Target, an HPr domain-containing protein from Leptotrichiaceae: MVSKSLTFNGPQGMHARPAGALVKKAKEFESKIELVYNGNSFNAKAITKLLSAGIKSGAEITVTADGPDEEKALESVSEFISNIVD

Starting binder, a nanobody numbered sequentially along its chain: QWQLVESGGGLVQAGGSLRLSCTASGFTFRIAVMGWYRQTAGNEREWVAFITSGGETVYADSVKGRFTISRDNAKNTVYLQMNSLKPEDTAVYYCAAQGPGVGPSSDDDADYWGQGTPVTVSS

Folding the sequences together gives this model.
């Protein structure tokens, strides 16, 4: 399992558009991918979990990846999240 | 405590329409993220459409422009209007719900599920 902490800068938080895009990105990988926020873990492949997590602009989150492609998953998903502009 | 009951599934010809309903019982419908997954035999469940408590909607690419999700908080009901149906839309459709601030990770895609309503689209 690998992890990386980052700041979520989506200006309207983890709303429907960035959440849908993130699920699509995360599903490219076999590894289990979660976002850790306020001591809770949220499955990044589950649209329902992301939409209900309450992640706001400026939130500190940790991305975790655990599986056969965990290093590629962590790097790709973390970069994707860092580039969310909507 | 959440109970989700789907209705509206059935057999329809390609190009046709169906409207699915899911009625929730429980205390927090207004604050839940609500929506639909579907599953064909031998495949993973895939998400279809979701609507937030604030009314924001999201659709899978395969259904954008054809399906519309809506909610009626007075009736504790979420709807999926399915238009321009294709044989590829044939699946069991499951209502799913997630309450706000649900914390612990789970292997399931949502915390609450209906029993499913089958939809068959014939050519």
């Amino acid at each position: 399992m690998v992890s990386k902490s980052l700041t979520f800068n989506g200006p309207q938080g983890m709303h429907a558009r960035p959440a849908g895009a993130l699920v699509k990105k995360a599903k490219e990988f076999e590894s289990k991918i979660e976002l850790v926020y306020n001591g809770n873990s949220f499955n990044a492949k589950a649209i329902t979990k992301l939409l209900s997590a309450g992640i706001k602009s400026g939130a500190e989150i940790t991305v975790t990846a655990d599986g056969p492609d965990e290093e590629k998953a962590l790097e790709s998903v973390s970069e994707f999240i860092s580039n969310i502009v909507d | 405590q959440w109970q989700l009951v789907e209705s509206g599934g059935g057999l329809v010809q390609a190009g046709g329409s169906l409207r699915l309903s899911c009625t929730a019982s429980g205390f927090t419908f207004r604050i839940a993220v609500m929506g639909w997954y579907r599953q064909t035999a031998g495949n993973e469940r895939e998400w279809v459409a979701f609507i937030t408590s604030g009314g924001e909607t999201v659709y899978a690419d395969s259904v954008k422009g054809r399906f519309t999700i809506s909610r009626d908080n007075a009736k504790n009901t979420v709807y999926l209007q399915m238009n321009s149906l294709k044989p590829e839309d044939t699946a069991v459709y499951y209502c799913a719900a997630q309450g706000p601030g649900v914390g612990p990770s789970s292997d399931d895609d949502a915390d609450y599920w209906g029993q499913g309503t089958p939809v068959t689209v014939s050519s």

The site centres on a helical stretch of the target bearing I47, T48, K49, L51 and S52, which meets all three CDR loops. Nearby, binder E56 hydrogen-bonds to target H15, and binder D61 forms a salt bridge with target K24. All structures and binding effects here are computed, and nothing has been measured.

The first mutant makes two CDR3 replacements, G99L and D107Y, where the old residues only graze target S52 and K32, respectively. Is binding expected to be tighter, looser or the same?

Prediction: Tighter. L99 still only grazes S52, but Y107 lies against target K32, E34 and N43 and hydrogen-bonds to N43 and the I33 backbone. This wider footprint may explain the gain, though neither replacement is tested alone. The mutant becomes the parent sequence, on which further replacements are made.

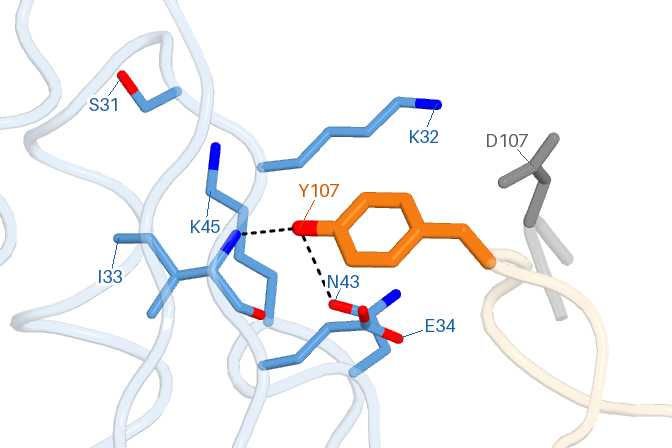
D107Y beside target K32, E34 and N43, with the old side chain gray, the new one orange and the target blue. Only one of the repeated predictions is pictured each time, with dashes for its possible hydrogen bonds; the text goes by what most predictions agree on, which may be fewer bonds.

In CDR2, F50 rests on target I47 and T48; in CDR3, P100 skims S52 and Y107 covers K32, E34 and N43. With F50I, P100E and Y107Q, does the modelled binder hold on as well as before?

Prediction: Yes, and even better. I50 touches target I47 and L51, E100 settles against S52, and Q107 hydrogen-bonds to E34 and, through its backbone, N43. Binder P104 also gains contact with target N40 and F42. CDR3 may be better seated, but the credit cannot be divided. All three replacements enter the parent sequence.

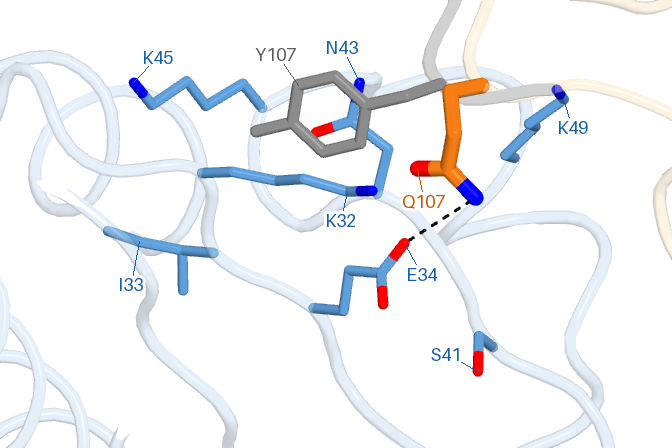
Y107Q near target E34, S41 and N43.

In CDR3, P104 nestles among target N40, F42 and K49, while D111 forms a salt bridge with K49. If the parent sequence acquires P104Y and D111W, which way would predicted binding move?

Prediction: Sharply downward, most likely. No reliable bound arrangement emerges. Crowding by two large rings and loss of the charge pair are plausible causes.

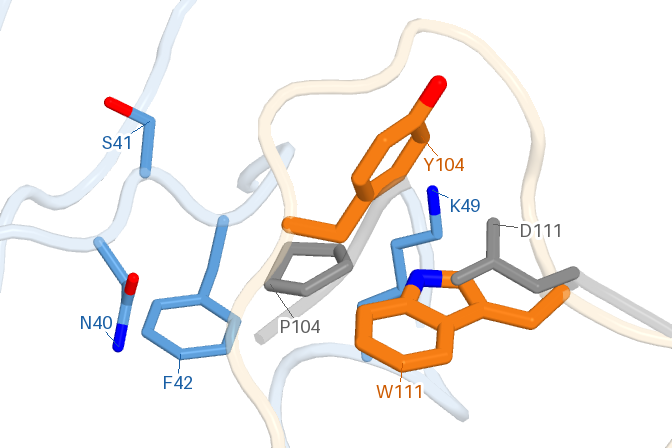
P104Y and D111W with target N40, F42 and K49.

V33 in CDR1 sits against target T48, L51 and S52. Is V33F a predicted improvement over the parent sequence?

Prediction: No, it is a large step backward. F33 keeps L51 and S52 but loses T48, and binder T52, E56 and A110 each give up a contact. The ring probably wedges the surfaces apart.

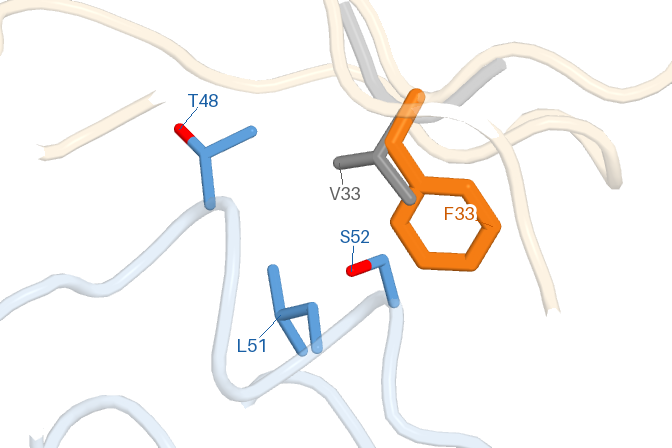
V33F facing target T48, L51 and S52.

G103 in CDR3 lightly brushes target N40. Does G103S leave computed binding unchanged?

Prediction: Yes, essentially unchanged. Serine adds a hydrogen bond to N40, which perhaps only replaces one to water. The parent sequence keeps glycine.

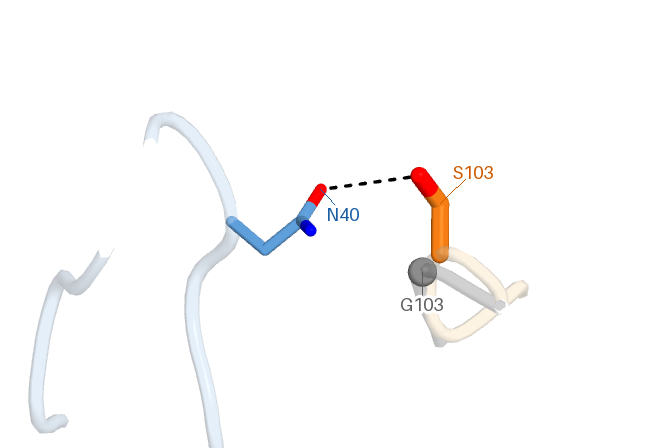
G103S next to target N40.

V33I adds one carbon to the valine that meets target T48, L51 and S52. Should we expect gain, loss or no change?

Prediction: Loss. Isoleucine keeps those partners, but binder I50 and T52 both come away from target L51. Even a little extra bulk seems to displace the neighbours.

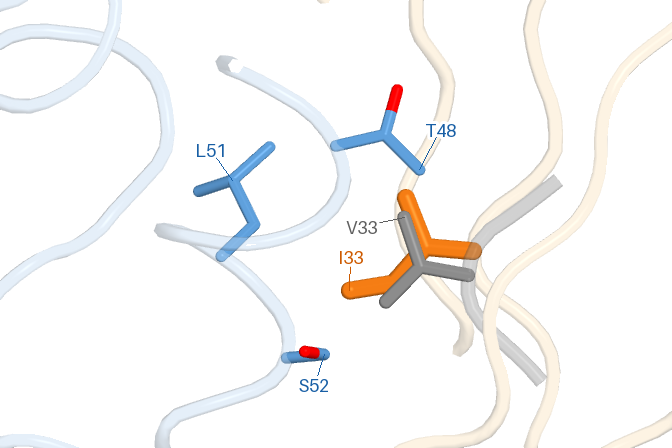
V33I with target T48, L51 and S52.

In CDR3, Q98 lies along target K49 and S52, E100 touches S52, and P104 meets N40, F42 and K49. What is the computed verdict on Q98Y, E100A and P104A together: tighter, looser or the same?

Prediction: Much looser. The binder cannot be placed with confidence, so its contacts are unknown. Added bulk at 98 and reduced packing from the alanines could each contribute.

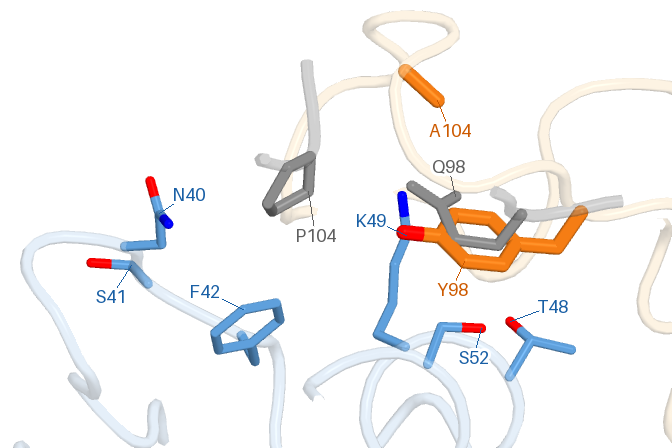
Q98Y and P104A near target N40, F42, K49 and S52.

Q98F alone replaces the glutamine beside target K49 and S52. Is this mutant expected to hold on as well as the parent sequence?

Prediction: No, it holds on far less well. Again there is no trustworthy bound structure. The position seems to need a slender, flexible, polar side chain, which a rigid ring cannot imitate.

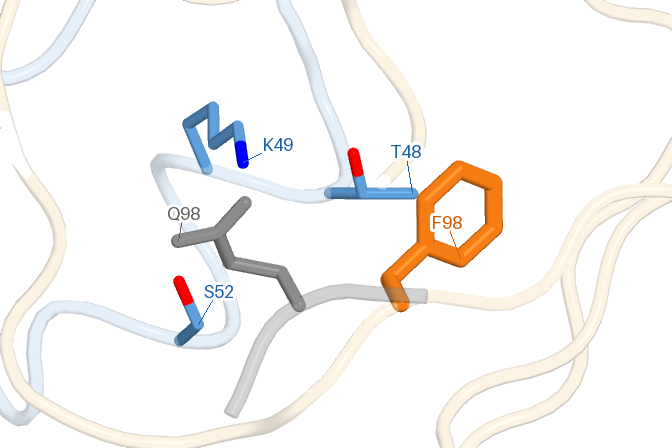
Q98F beside target T48, K49 and S52.

Suppose P104S and D111R replace the proline against target N40, F42 and K49 and the aspartate paired with K49. Where would modelled binding go?

Prediction: Far downward, most likely. S104 trades the proline's packing for a backbone hydrogen bond with target S41, R111 finds no lasting partner, and binder S106 loses its side-chain bond to K49. A positive charge near that lysine is probably unfavorable, though losing the proline may matter too.

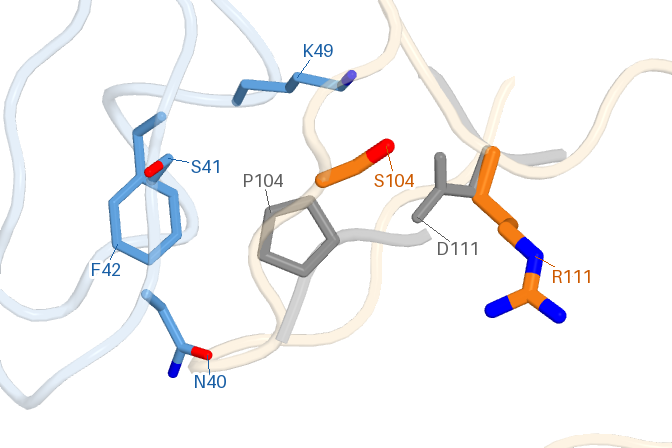
P104S and D111R with target S41, F42 and K49.

T57 in CDR2 scarcely reaches target A16, and E100 leans on target S52. Does a mutant with T57K and E100K improve predicted binding?

Prediction: No, it is a step backward. K57 remains marginal, and K100 keeps only a faint contact with S52. Weaker packing or added positive charge near a lysine-bearing site may be responsible.

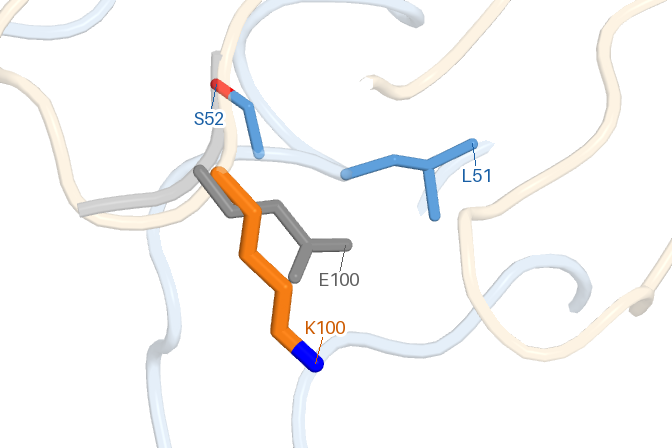
E100K near target L51 and S52.

S106 in CDR3 hydrogen-bonds to target K49 through both side chain and backbone. Is binding expected to stay the same with S106L?

Prediction: No, binding goes down. Leucine has no hydroxyl, so only the backbone bond survives. Binder P104 also loses target N40, and binder Q107 loses its bonds to E34 and N43, suggesting that the larger residue unsettles the loop.

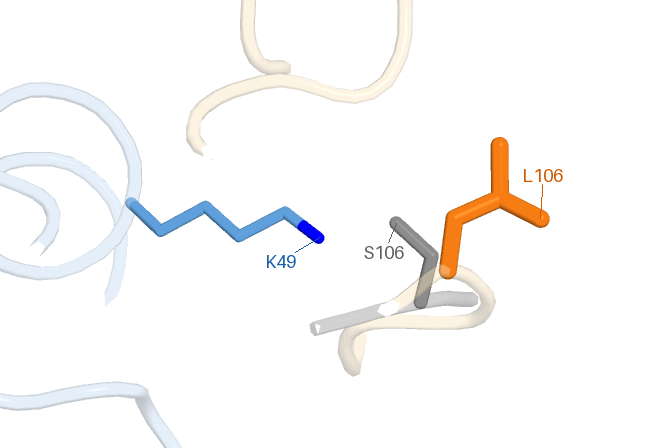
S106L beside target K49.

G101S gives a side chain to a CDR3 glycine that just brushes target S52. Gain, loss or no change in computed binding?

Prediction: Loss. S101 makes no persistent contact with the target. The contacts explain little here; the loop may need a backbone shape that glycine adopts more easily.

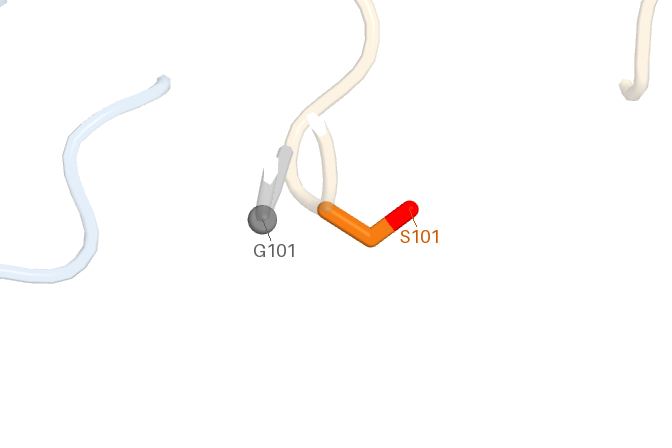
G101S, with no target residue close enough to be drawn.

Binder V33 touches target T48, L51 and S52, Q107 bonds to E34 and N43, and the backbone of binder D108 bonds to K49. Do V33S, Q107N and D108E make predicted binding tighter, looser or the same?

Prediction: Looser. S33 hardly reaches its partners and N107 loses E34, while E108 keeps the backbone bond. Either shortened side chain could account for the decline.

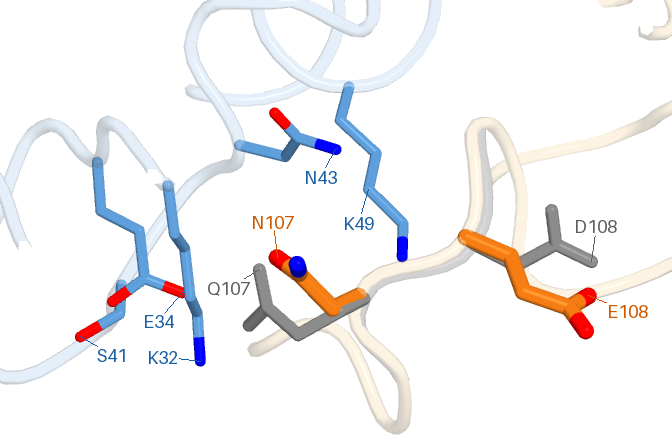
Q107N and D108E among target E34, N43 and K49.

I50F restores the starting residue in CDR2, where isoleucine now contacts target I47 and L51. Does the modelled binder still hold on as well?

Prediction: Yes, and better still. F50 covers target I47 and T48, where its broad ring probably fits more snugly. Binder Q107 exchanges its hydrogen bond to target E34 for packing and bonds to the S41 and N43 backbones, while S106 loses its side-chain bond to K49. This mutant becomes the parent sequence.

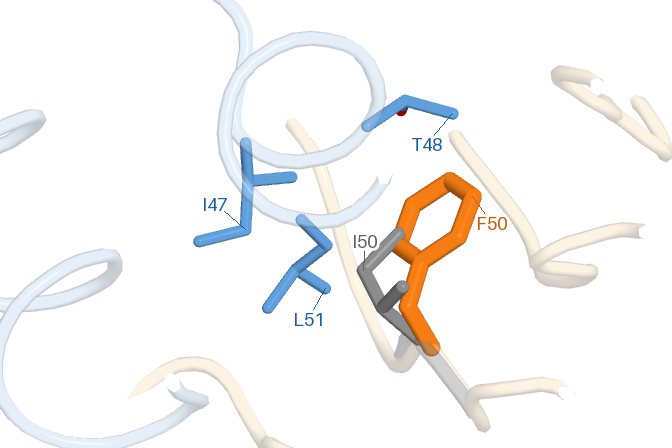
I50F against target I47, T48 and L51.

F29 in CDR1 has no stable target contact, Q98 meets target T48, K49 and S52, and Q107 engages E34, S41 and N43. If the parent sequence takes on F29S, Q98W and Q107D, which way would computed binding move?

Prediction: Steeply downward, most likely. W98 touches K49 and hydrogen-bonds to T48, but S29 and D107 have no steady partners. The binder shifts, pulling its W47 and F50 off target I47 and breaking the salt bridge to K24. This fits the trouble with other rings at 98, although the replacements are not separated.

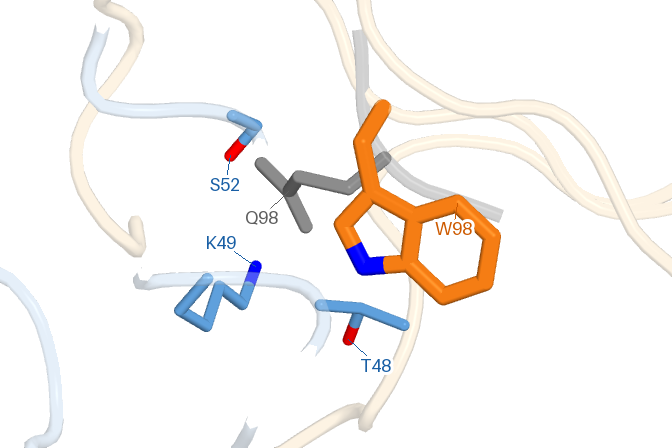
Q98W with target T48, K49 and S52.

V33 now rests on target T48 and L51, and G103 grazes target N40. Is the mutant with V33A and G103A an expected improvement?

Prediction: No, it is a major step backward. A103 still grazes N40, while A33 only skims S52. Binder F50 slides from target I47 toward L51, T52 loses L51, and E56 loses its hydrogen bond to H15. Since serine is tolerated at 103, a gap at 33 is the likelier cause.

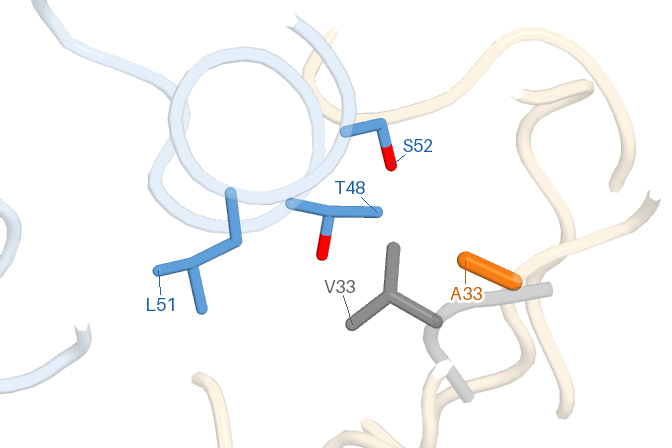
V33A near target T48, L51 and S52.

The best design overall carries G99L, P100E and D107Q relative to the start. It is predicted to bind far better, with moderate confidence in the modelled interface.

Its sequence: QWQLVESGGGLVQAGGSLRLSCTASGFTFRIAVMGWYRQTAGNEREWVAFITSGGETVYADSVKGRFTISRDNAKNTVYLQMNSLKPEDTAVYYCAAQLEGVGPSSQDDADYWGQGTPVTVSS

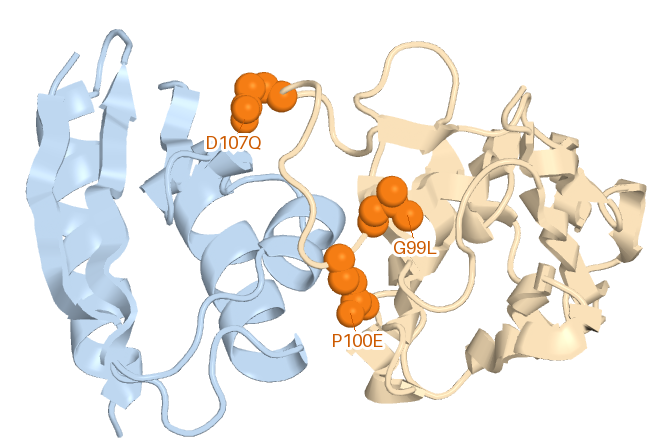
The whole final complex, with the target pale blue, the binder pale orange and side chains that differ from the start as orange spheres.

What does this target want from a binder? The predictions favor a closely fitted, largely nonpolar surface over target I47, T48 and L51: aromatic W47 and F50, supported by T52 and V58, and a side chain of valine's size at 33. They favor acidic E56, D61 and D111 staying opposite target H15, K24 and K49. In CDR3, they prefer slender Q98, E100 beside target S52, glycine at 101, proline at 104, serine at 106, and a glutamine at 107 long enough to reach the target's strands, although several of these preferences rest on combined replacements. They disfavor rings at 98, larger or smaller residues at 33, serine at 101, bulk at 106 and, less certainly, positive charge at 100 or 111.